Interviewer: The target is a chemoreceptor zinc-binding domain-containing protein from Caulobacter, possibly just one domain of it. Its sequence is: MDFLEQTQFHNRICDTLETAMADGRTVDAAAVRAERTCAAGQWLHGEGHRRMPGSHLHLHCLEAHRDFHRIAGQVADQINRGAVADARRAVRNGGALAGAKADLAAAFRKLRVAMETSAG

The starting antibody Fv is: VH: QVQLVQSGAEVKKPGASVKVSCKASGYTFLEYAIHWVRQAPGQGLEWMGYISPSSGETNYHQNFKDRVTMTRDTSISTAYMELSRLRSDDTAVYYCARPNEPFFLLTPFDPWGQGTTVTVSS VL: DIVMSQSPSSLSASVGDRVTITCKSSQSLYVRESGKNYLAWYQQKPGKSPKLLIYWASTRASGVPDRFSGSGSGTDFTLTISSLQPEDFATYYCQQTLRGVTFGQGTKLEIK

Predicted starting complex, target first:
């Protein structure tokens, strides 16, 4: 898995939600929420799990990834039903989505470093 | 390559139903809606609605909501459109189409399926 | 529904001509925050599915020749073909995706 590419992909999900909020456009909240279908989710539940059984770093990354998609899906729901104040609060600095994005980026970075060291 | 491949031509009698399939490949099926558009002979494009493959939720145009059912089978990356109580003026080419961006339900369509001709005649 | 009106319904032109096709929407398709107009143009040849030419009013889709350009904003949009080629004789549709999906009725471009 390319961890930098996956960090950028999840950042683009956040950008998509901000665009939709600003423009009043509908997003597919179920697609945004679906953590198992993206490349990172497939890897974390498949090969990543097999390569790092019981790893605290793998478990943490899995949890951070699940939390990101759950929160992003909630923001998508808020946008779709017009709860713009709640959505805006989540996406701005200090909000739940901003925090989940940062946590996921950090988790990807730690897991990448751990895998580079053990592959070594 | 991103592709939508539809089922073959159908000939039906008035009152029957038709079910058209649309198989997706080359992209993550669950990230993009599938829209359906029809075109009667010599006529323009008529939007019928969409389905979200992730949720199975649908949005039907008012003109079709009483007769159309859109479904999908995520295990084979395939969407379906069923039109019931067919009339002769349902004779058309039926297209599936994908939004050109993931997660947005309403963006321009790229790609389109090759089309499925449905002929309704007595 | 947002109504999309194309003009003309048909036209005849020769290879090498400059052609313009217009599309008017019953509501503005411009969104200030993104700076985008939610308007697309499609080309359709007989027996074929439509092909995306232009999206966001003026952005060419991948693989579309430079002779195709889109312009306009708000409610008034134009597709221009700067120098017609034999393969450009087709029917052209505009589409809005701001509120639901609506197509214009089409403009048939025929060889003179």
């Amino acid at each position: 898995m390319d961890f930098l590419e996956q960090t950028q992909f999840h950042n683009r999900i956040c950008d998509t939600l901000e665009t939709a909020m600003a423009d009043g456009r509908t997003v597919d909240a179920a697609a945004v929420r679906a953590e198992r279908t993206c490349a990172a989710g497939q890897w974390l539940h498949g090969e990543g799990h097999r390569r790092m059984p019981g790893s605290h770093l793998h478990l943490h990354c899995l949890e951070a990834h699940r939390d990101f998609h759950r929160i992003a899906g909630q923001v998508a729901d808020q946008i779709n039903r017009g709860a713009v104040a709640d959505a805006r609060r989540a996406v701005r600095n200090g909000g739940a989505l901003a925090g989940a994005k940062a946590d996921l980026a950090a988790a990807f970075r730690k897991l990448r470093v751990a895998m580079e060291t053990s592959a070594g | 390559q991103v592709q939508l491949v539809q089922s073959g031509a159908e000939v039906k009698k008035p009152g029957a139903s038709v079910k058209v399939s649309c198989k997706a490949s080359g992209y993550t099926f669950l990230e993009y809606a599938i829209h359906w558009v029809r075109q009667a002979p010599g006529q323009g494009l008529e939007w019928m609605g969409y389905i979200s493959p992730s949720s199975g939720e649908t949005n039907y145009h008012q003109n079709f909501k009483d007769r159309v059912t859109m479904t999908r089978d995520t295990s084979i990356s395939t969407a379906y459109m069923e039109l019931s109580r067919l009339r002769s003026d349902d004779t058309a080419v039926y297209y599936c189409a994908r939004p050109n961006e993931p997660f947005f339900l309403l963006t321009p369509f790229d790609p389109w399926g090759q089309g499925t001709t449905v002929t309704v005649s007595s | 529904d947002i109504v999309m009106s194309q003009s003309p319904s048909s036209l005849s032109a020769s290879v090498g001509d400059r052609v313009t096709i217009t599309c008017k929407s019953s509501q503005s398709l411009y969104v200030r925050e993104s700076g985008k107009n939610y308007l697309a143009w499609y080309q359709q040849k007989p027996g074929k599915s439509p092909k995306l030419l232009i999206y966001w009013a003026s952005t060419r889709a991948s693989g579309v020749p430079d002779r195709f350009s889109g312009s306009g904003s708000g409610t008034d949009f134009t597709l221009t073909i700067s120098s017609l080629q034999p393969e450009d004789f087709a029917t052209y549709y505009c589409q809005q995706t701001l509120r639901g999906v609506t197509f214009g009725q089409g403009t048939k471009l025929e060889i003179k």

Where do they meet?

Designer: At the target loop from G24 to D28, its flanking helices and the loop around T37. Binder residues carry a VH or VL label, and numbering runs sequentially along each chain. Every structure and effect on binding here comes from computation, with nothing measured in an experiment.

Interviewer: Each round modifies the best design so far, the incumbent. The first pairs VH T107E in CDR-H3 with VL L98Y in CDR-L3. The threonine only grazes target R25, and the leucine has no lasting contact. What happens?

Designer: The pair is predicted to boost binding, and both changes carry forward. VH E107 still only grazes target R25, but the backbones of VL Y98 and VL T97 now hydrogen-bond to that arginine. A better-placed CDR-L3 may be the reason, though neither change can be credited alone.

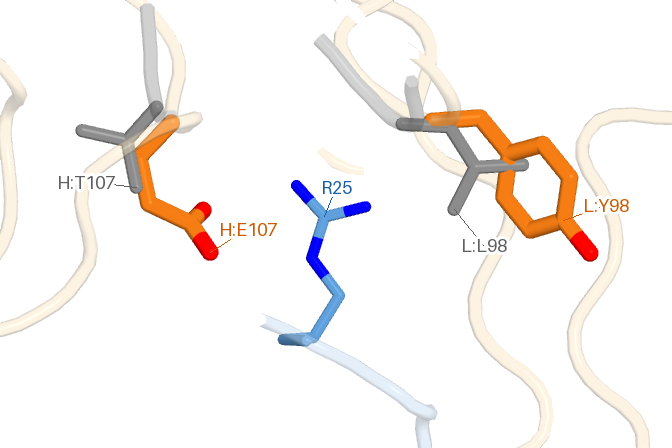
VH T107E and VL L98Y near target R25, with old side chains gray, new ones orange and the target blue. Each close-up shows one of several predicted models, with close polar atoms joined by dashes; the text goes by what most predictions agree on, which may be fewer bonds.

Interviewer: VL Y38 in CDR-L1 hydrogen-bonds to target D23 and rests against D23 and R25. What does VL Y38G do?

Designer: It is predicted to diminish binding greatly, so the incumbent stays. Glycine makes no stable contact, and VL Y98 loses its bond to target R25. That arginine gains a salt bridge with VH E107 and contact with VL W56, but these apparently cannot replace the tyrosine's ring and hydroxyl.

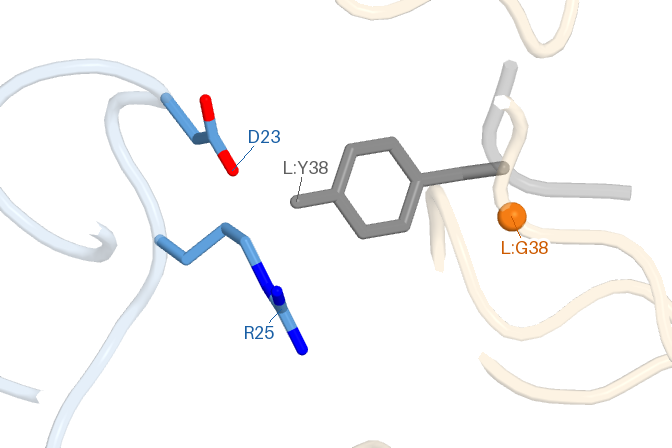
VL Y38G beside target D23 and R25.

Interviewer: What about VH E107D with VL E33S? The VH glutamate brushes target R25, while the VL one, in CDR-L1, leans on target A22.

Designer: Predicted binding is about the same, and neither change is kept. VH D107 forms a salt bridge with target R25. VL S33 stays against target A22 and hydrogen-bonds to its backbone and to target D23. However, VL T97 and VL Y98 lose their bonds to the arginine, so gains and losses may cancel.

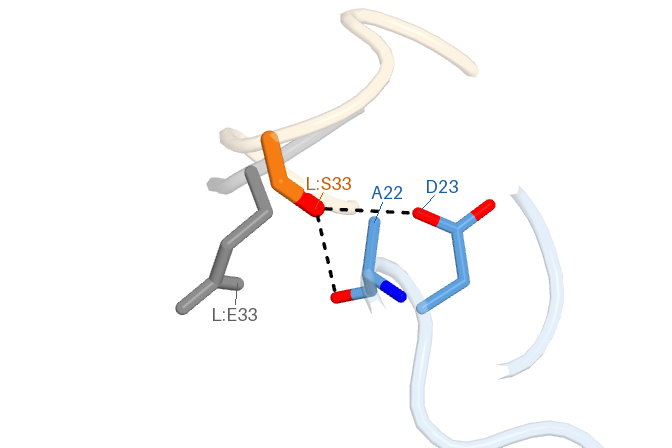
VL E33S with target A22 and D23.

Interviewer: In CDR-H1, VH E31 lies against target F9. How does VH E31Y fare?

Designer: A boost in binding is predicted, making this the new incumbent. The tyrosine touches target F9, A31, T37 and C38, and hydrogen-bonds to the C38 backbone, although VH L105 slips off target V27. An aromatic ring probably suits this largely nonpolar patch better than a carboxylate does.

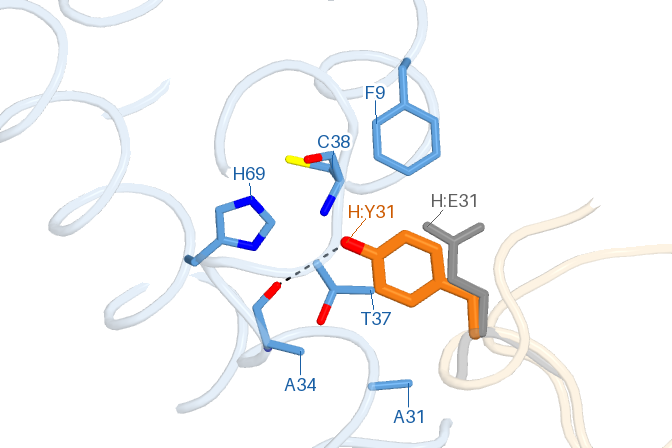
VH E31Y among target F9, A31, T37 and C38.

Interviewer: This round combines VH F103M and VH L106A in CDR-H3. The phenylalanine nestles among target F9, I13, A31 and V32 and bonds backbone to backbone with target D28. The leucine's backbone bonds to target R25. What follows?

Designer: Together they are predicted to diminish binding sharply, and both are dropped. The backbone bonds survive and VH L105 regains target V27, but methionine misses target F9. Losing the rigid ring, the leucine's bulk or both could be responsible, and this round cannot separate them.

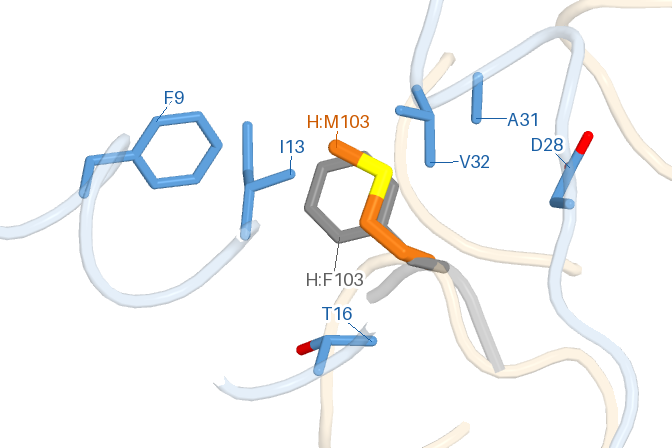
VH F103M amid target F9, I13, D28, A31 and V32.

Interviewer: Next door, VH F104 covers target T16, T19, A20 and R25. What comes of VH F104P?

Designer: Binding is predicted to diminish severely, so phenylalanine remains. The variant cannot be placed reliably on the target, which leaves its contacts unknown. Proline removes the aromatic surface and restricts the backbone, and either might disrupt how CDR-H3 fits.

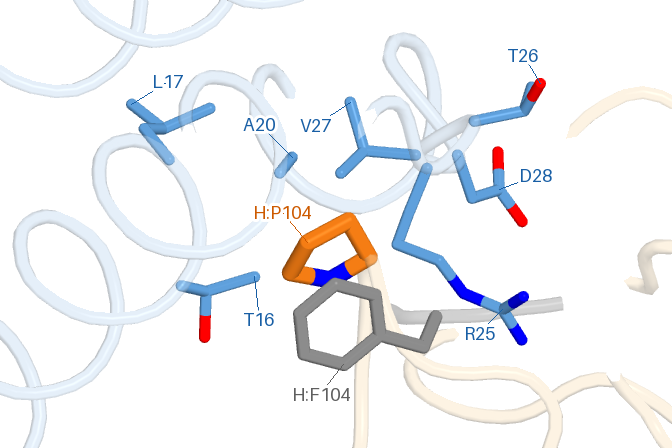
VH F104P laid onto the earlier design's pose, near target T16, A20 and R25.

Interviewer: VH Y31 meets target F9, A31, T37 and C38, with a hydrogen bond to the C38 backbone. And with VH Y31N?

Designer: That change is predicted to diminish binding and is discarded. Asparagine only skims target F9 and A31. It can form hydrogen bonds, but is probably too short to reach target C38 or cover the patch.

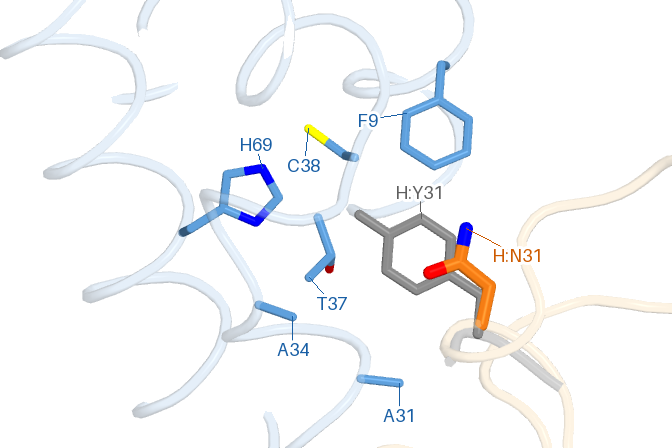
VH Y31N facing target F9, A31, T37 and C38.

Interviewer: VH P53 in CDR-H2 makes no consistent contact with the target. What is the effect of VH P53T?

Designer: Modelled binding is essentially unchanged, and the incumbent holds. Threonine does not engage the target either, which probably explains the indifference.

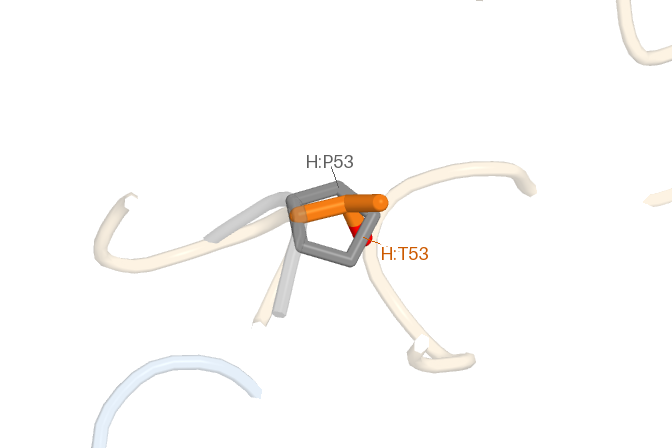
VH P53T, with no target residue close enough to draw.

Interviewer: How about VL Y38K, replacing the tyrosine that bonds to target D23 and lies along target R25?

Designer: The prediction is diminished binding, so tyrosine stays. Lysine puts a positive charge close to target R25. Although VH E107 gains a salt bridge to that arginine, the backbones of VH L106, VL T97 and VL Y98 all let go of it. Repulsion may contribute, but glycine also does poorly here, so the missing tyrosine probably matters in itself.

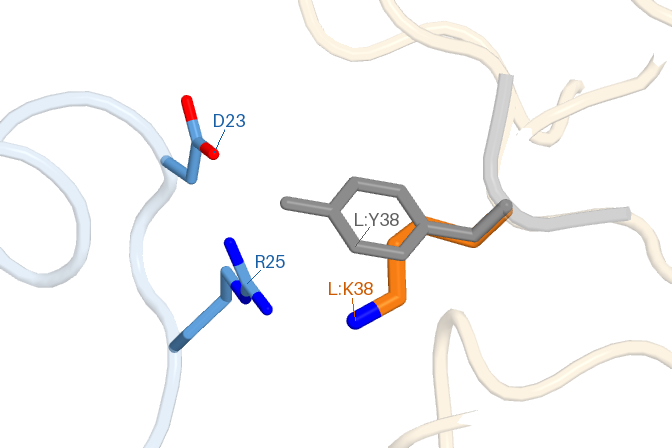
VL Y38K next to target D23 and R25.

Interviewer: VL E33D shortens the side chain resting on target A22. Does that matter?

Designer: It leaves predicted binding about level and is not adopted. Aspartate touches target A22 just as glutamate does, suggesting that this contact depends little on length.

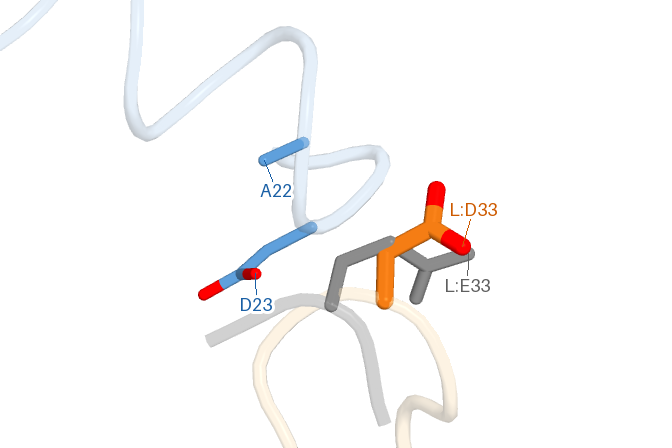
VL E33D alongside target A22 and D23.

Interviewer: In the incumbent, VH E107 still makes only glancing contact with target R25. What does VH E107S bring?

Designer: Serine is predicted to boost binding and joins the incumbent. It too hardly reaches target R25, so the differences lie elsewhere. VH E101 forms a salt bridge with that arginine, while VH L105 gains a backbone-to-backbone bond with target T26 and contact with target V27. The VL T97 and VL Y98 bonds to the arginine disappear. A residue that is both small and uncharged may let CDR-H3 settle better against the target loop.

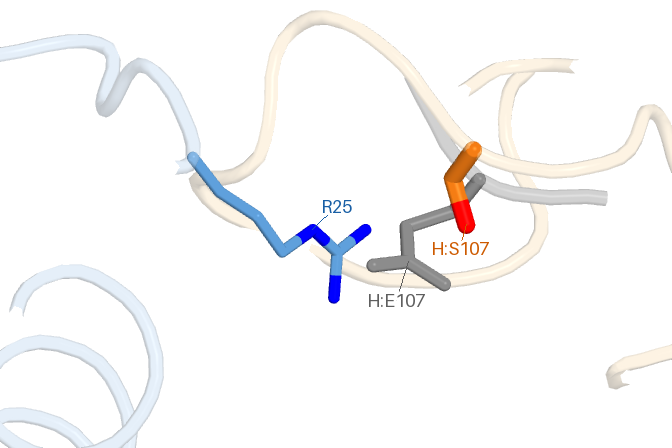
VH E107S near target R25.

Interviewer: VH F103Y adds a hydroxyl to the ring among target F9, I13, A31 and V32, where the backbone also bonds to target D28. What is the result?

Designer: No real shift in binding is predicted, and phenylalanine is retained. Tyrosine trades target F9 for T16 and keeps the rest, while VH F104 picks up target V27. Either ring seems to fit, so losing target F9 may not by itself explain the methionine round.

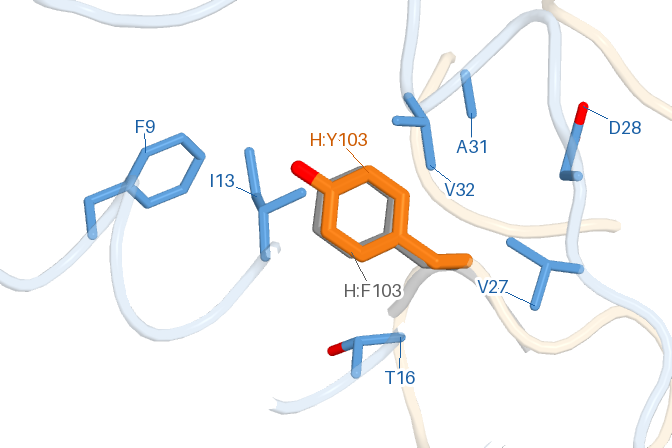
VH F103Y surrounded by target F9, I13, T16, A31 and V32.

Interviewer: Now take VH Y31E with VL Y38Q. The VH tyrosine touches target F9 and T37 and bonds to the C38 backbone. The VL tyrosine bonds to target D23 and sits against D23 and R25. How does the pair do?

Designer: It is predicted to diminish binding by a wide margin, and the incumbent stands. VH E31 keeps only target F9, and VL Q38 scarcely reaches target R25. Earlier single changes suggest that both losses contribute, though their shares are unknown.

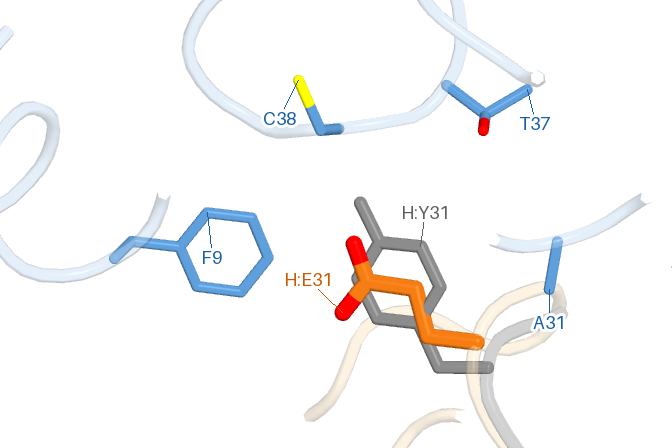
VH Y31E with target F9, A31, T37 and C38.

Interviewer: VL S34 in CDR-L1 hydrogen-bonds to target D23. What happens with VL S34F?

Designer: Phenylalanine is predicted to diminish binding, so serine is kept. The ring reaches target T19 and A22 but gives up the hydrogen bond. That added surface apparently does not repay depriving the aspartate of a polar partner.

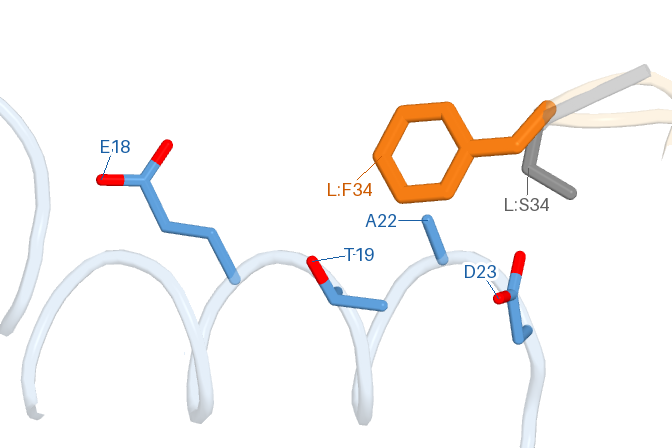
VL S34F close to target T19, A22 and D23.

Interviewer: Which design is best overall?

Designer: The one carrying VH E31Y, VH T107S and VL L98Y. Together these are predicted to boost binding greatly over the start, and the interface is modelled with confidence. Its sequence is: VH: QVQLVQSGAEVKKPGASVKVSCKASGYTFLYYAIHWVRQAPGQGLEWMGYISPSSGETNYHQNFKDRVTMTRDTSISTAYMELSRLRSDDTAVYYCARPNEPFFLLSPFDPWGQGTTVTVSS VL: DIVMSQSPSSLSASVGDRVTITCKSSQSLYVRESGKNYLAWYQQKPGKSPKLLIYWASTRASGVPDRFSGSGSGTDFTLTISSLQPEDFATYYCQQTYRGVTFGQGTKLEIK

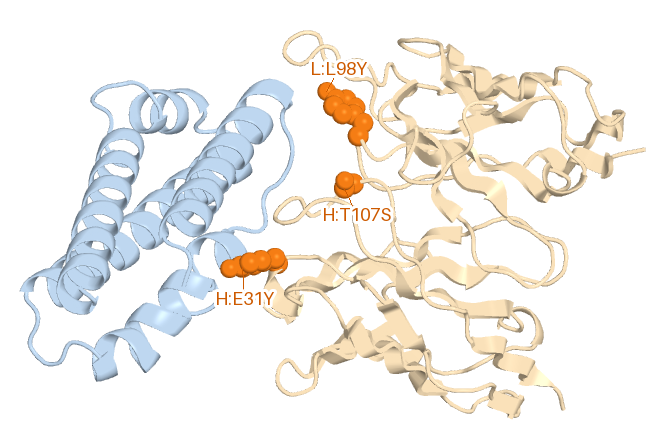
The whole final complex, with the target pale blue, the binder pale orange and side chains that differ from the start as orange spheres.

Interviewer: So what does this target want from a binder?

Designer: The predictions favor aromatic rings against its helices: phenylalanine or tyrosine at VH 103, and phenylalanine at VH 104. The CDR-H3 backbone bonds to target R25, T26 and D28, and VH E101 pairs with that arginine when a small, neutral serine occupies VH 107. On either side, they favor tyrosine at VH 31, reaching target C38, and tyrosine at VL 38, which joins VL S34 in hydrogen-bonding to target D23.

VH 53 and VL 33 appear tolerant of the changes tried, and VL Y98 is never assessed alone. The predictions argue against replacing the tyrosines at VH 31 and VL 38, putting proline at VH 104 or a bulky nonpolar group at VL 34, and trimming VH F103 and VH L106 together.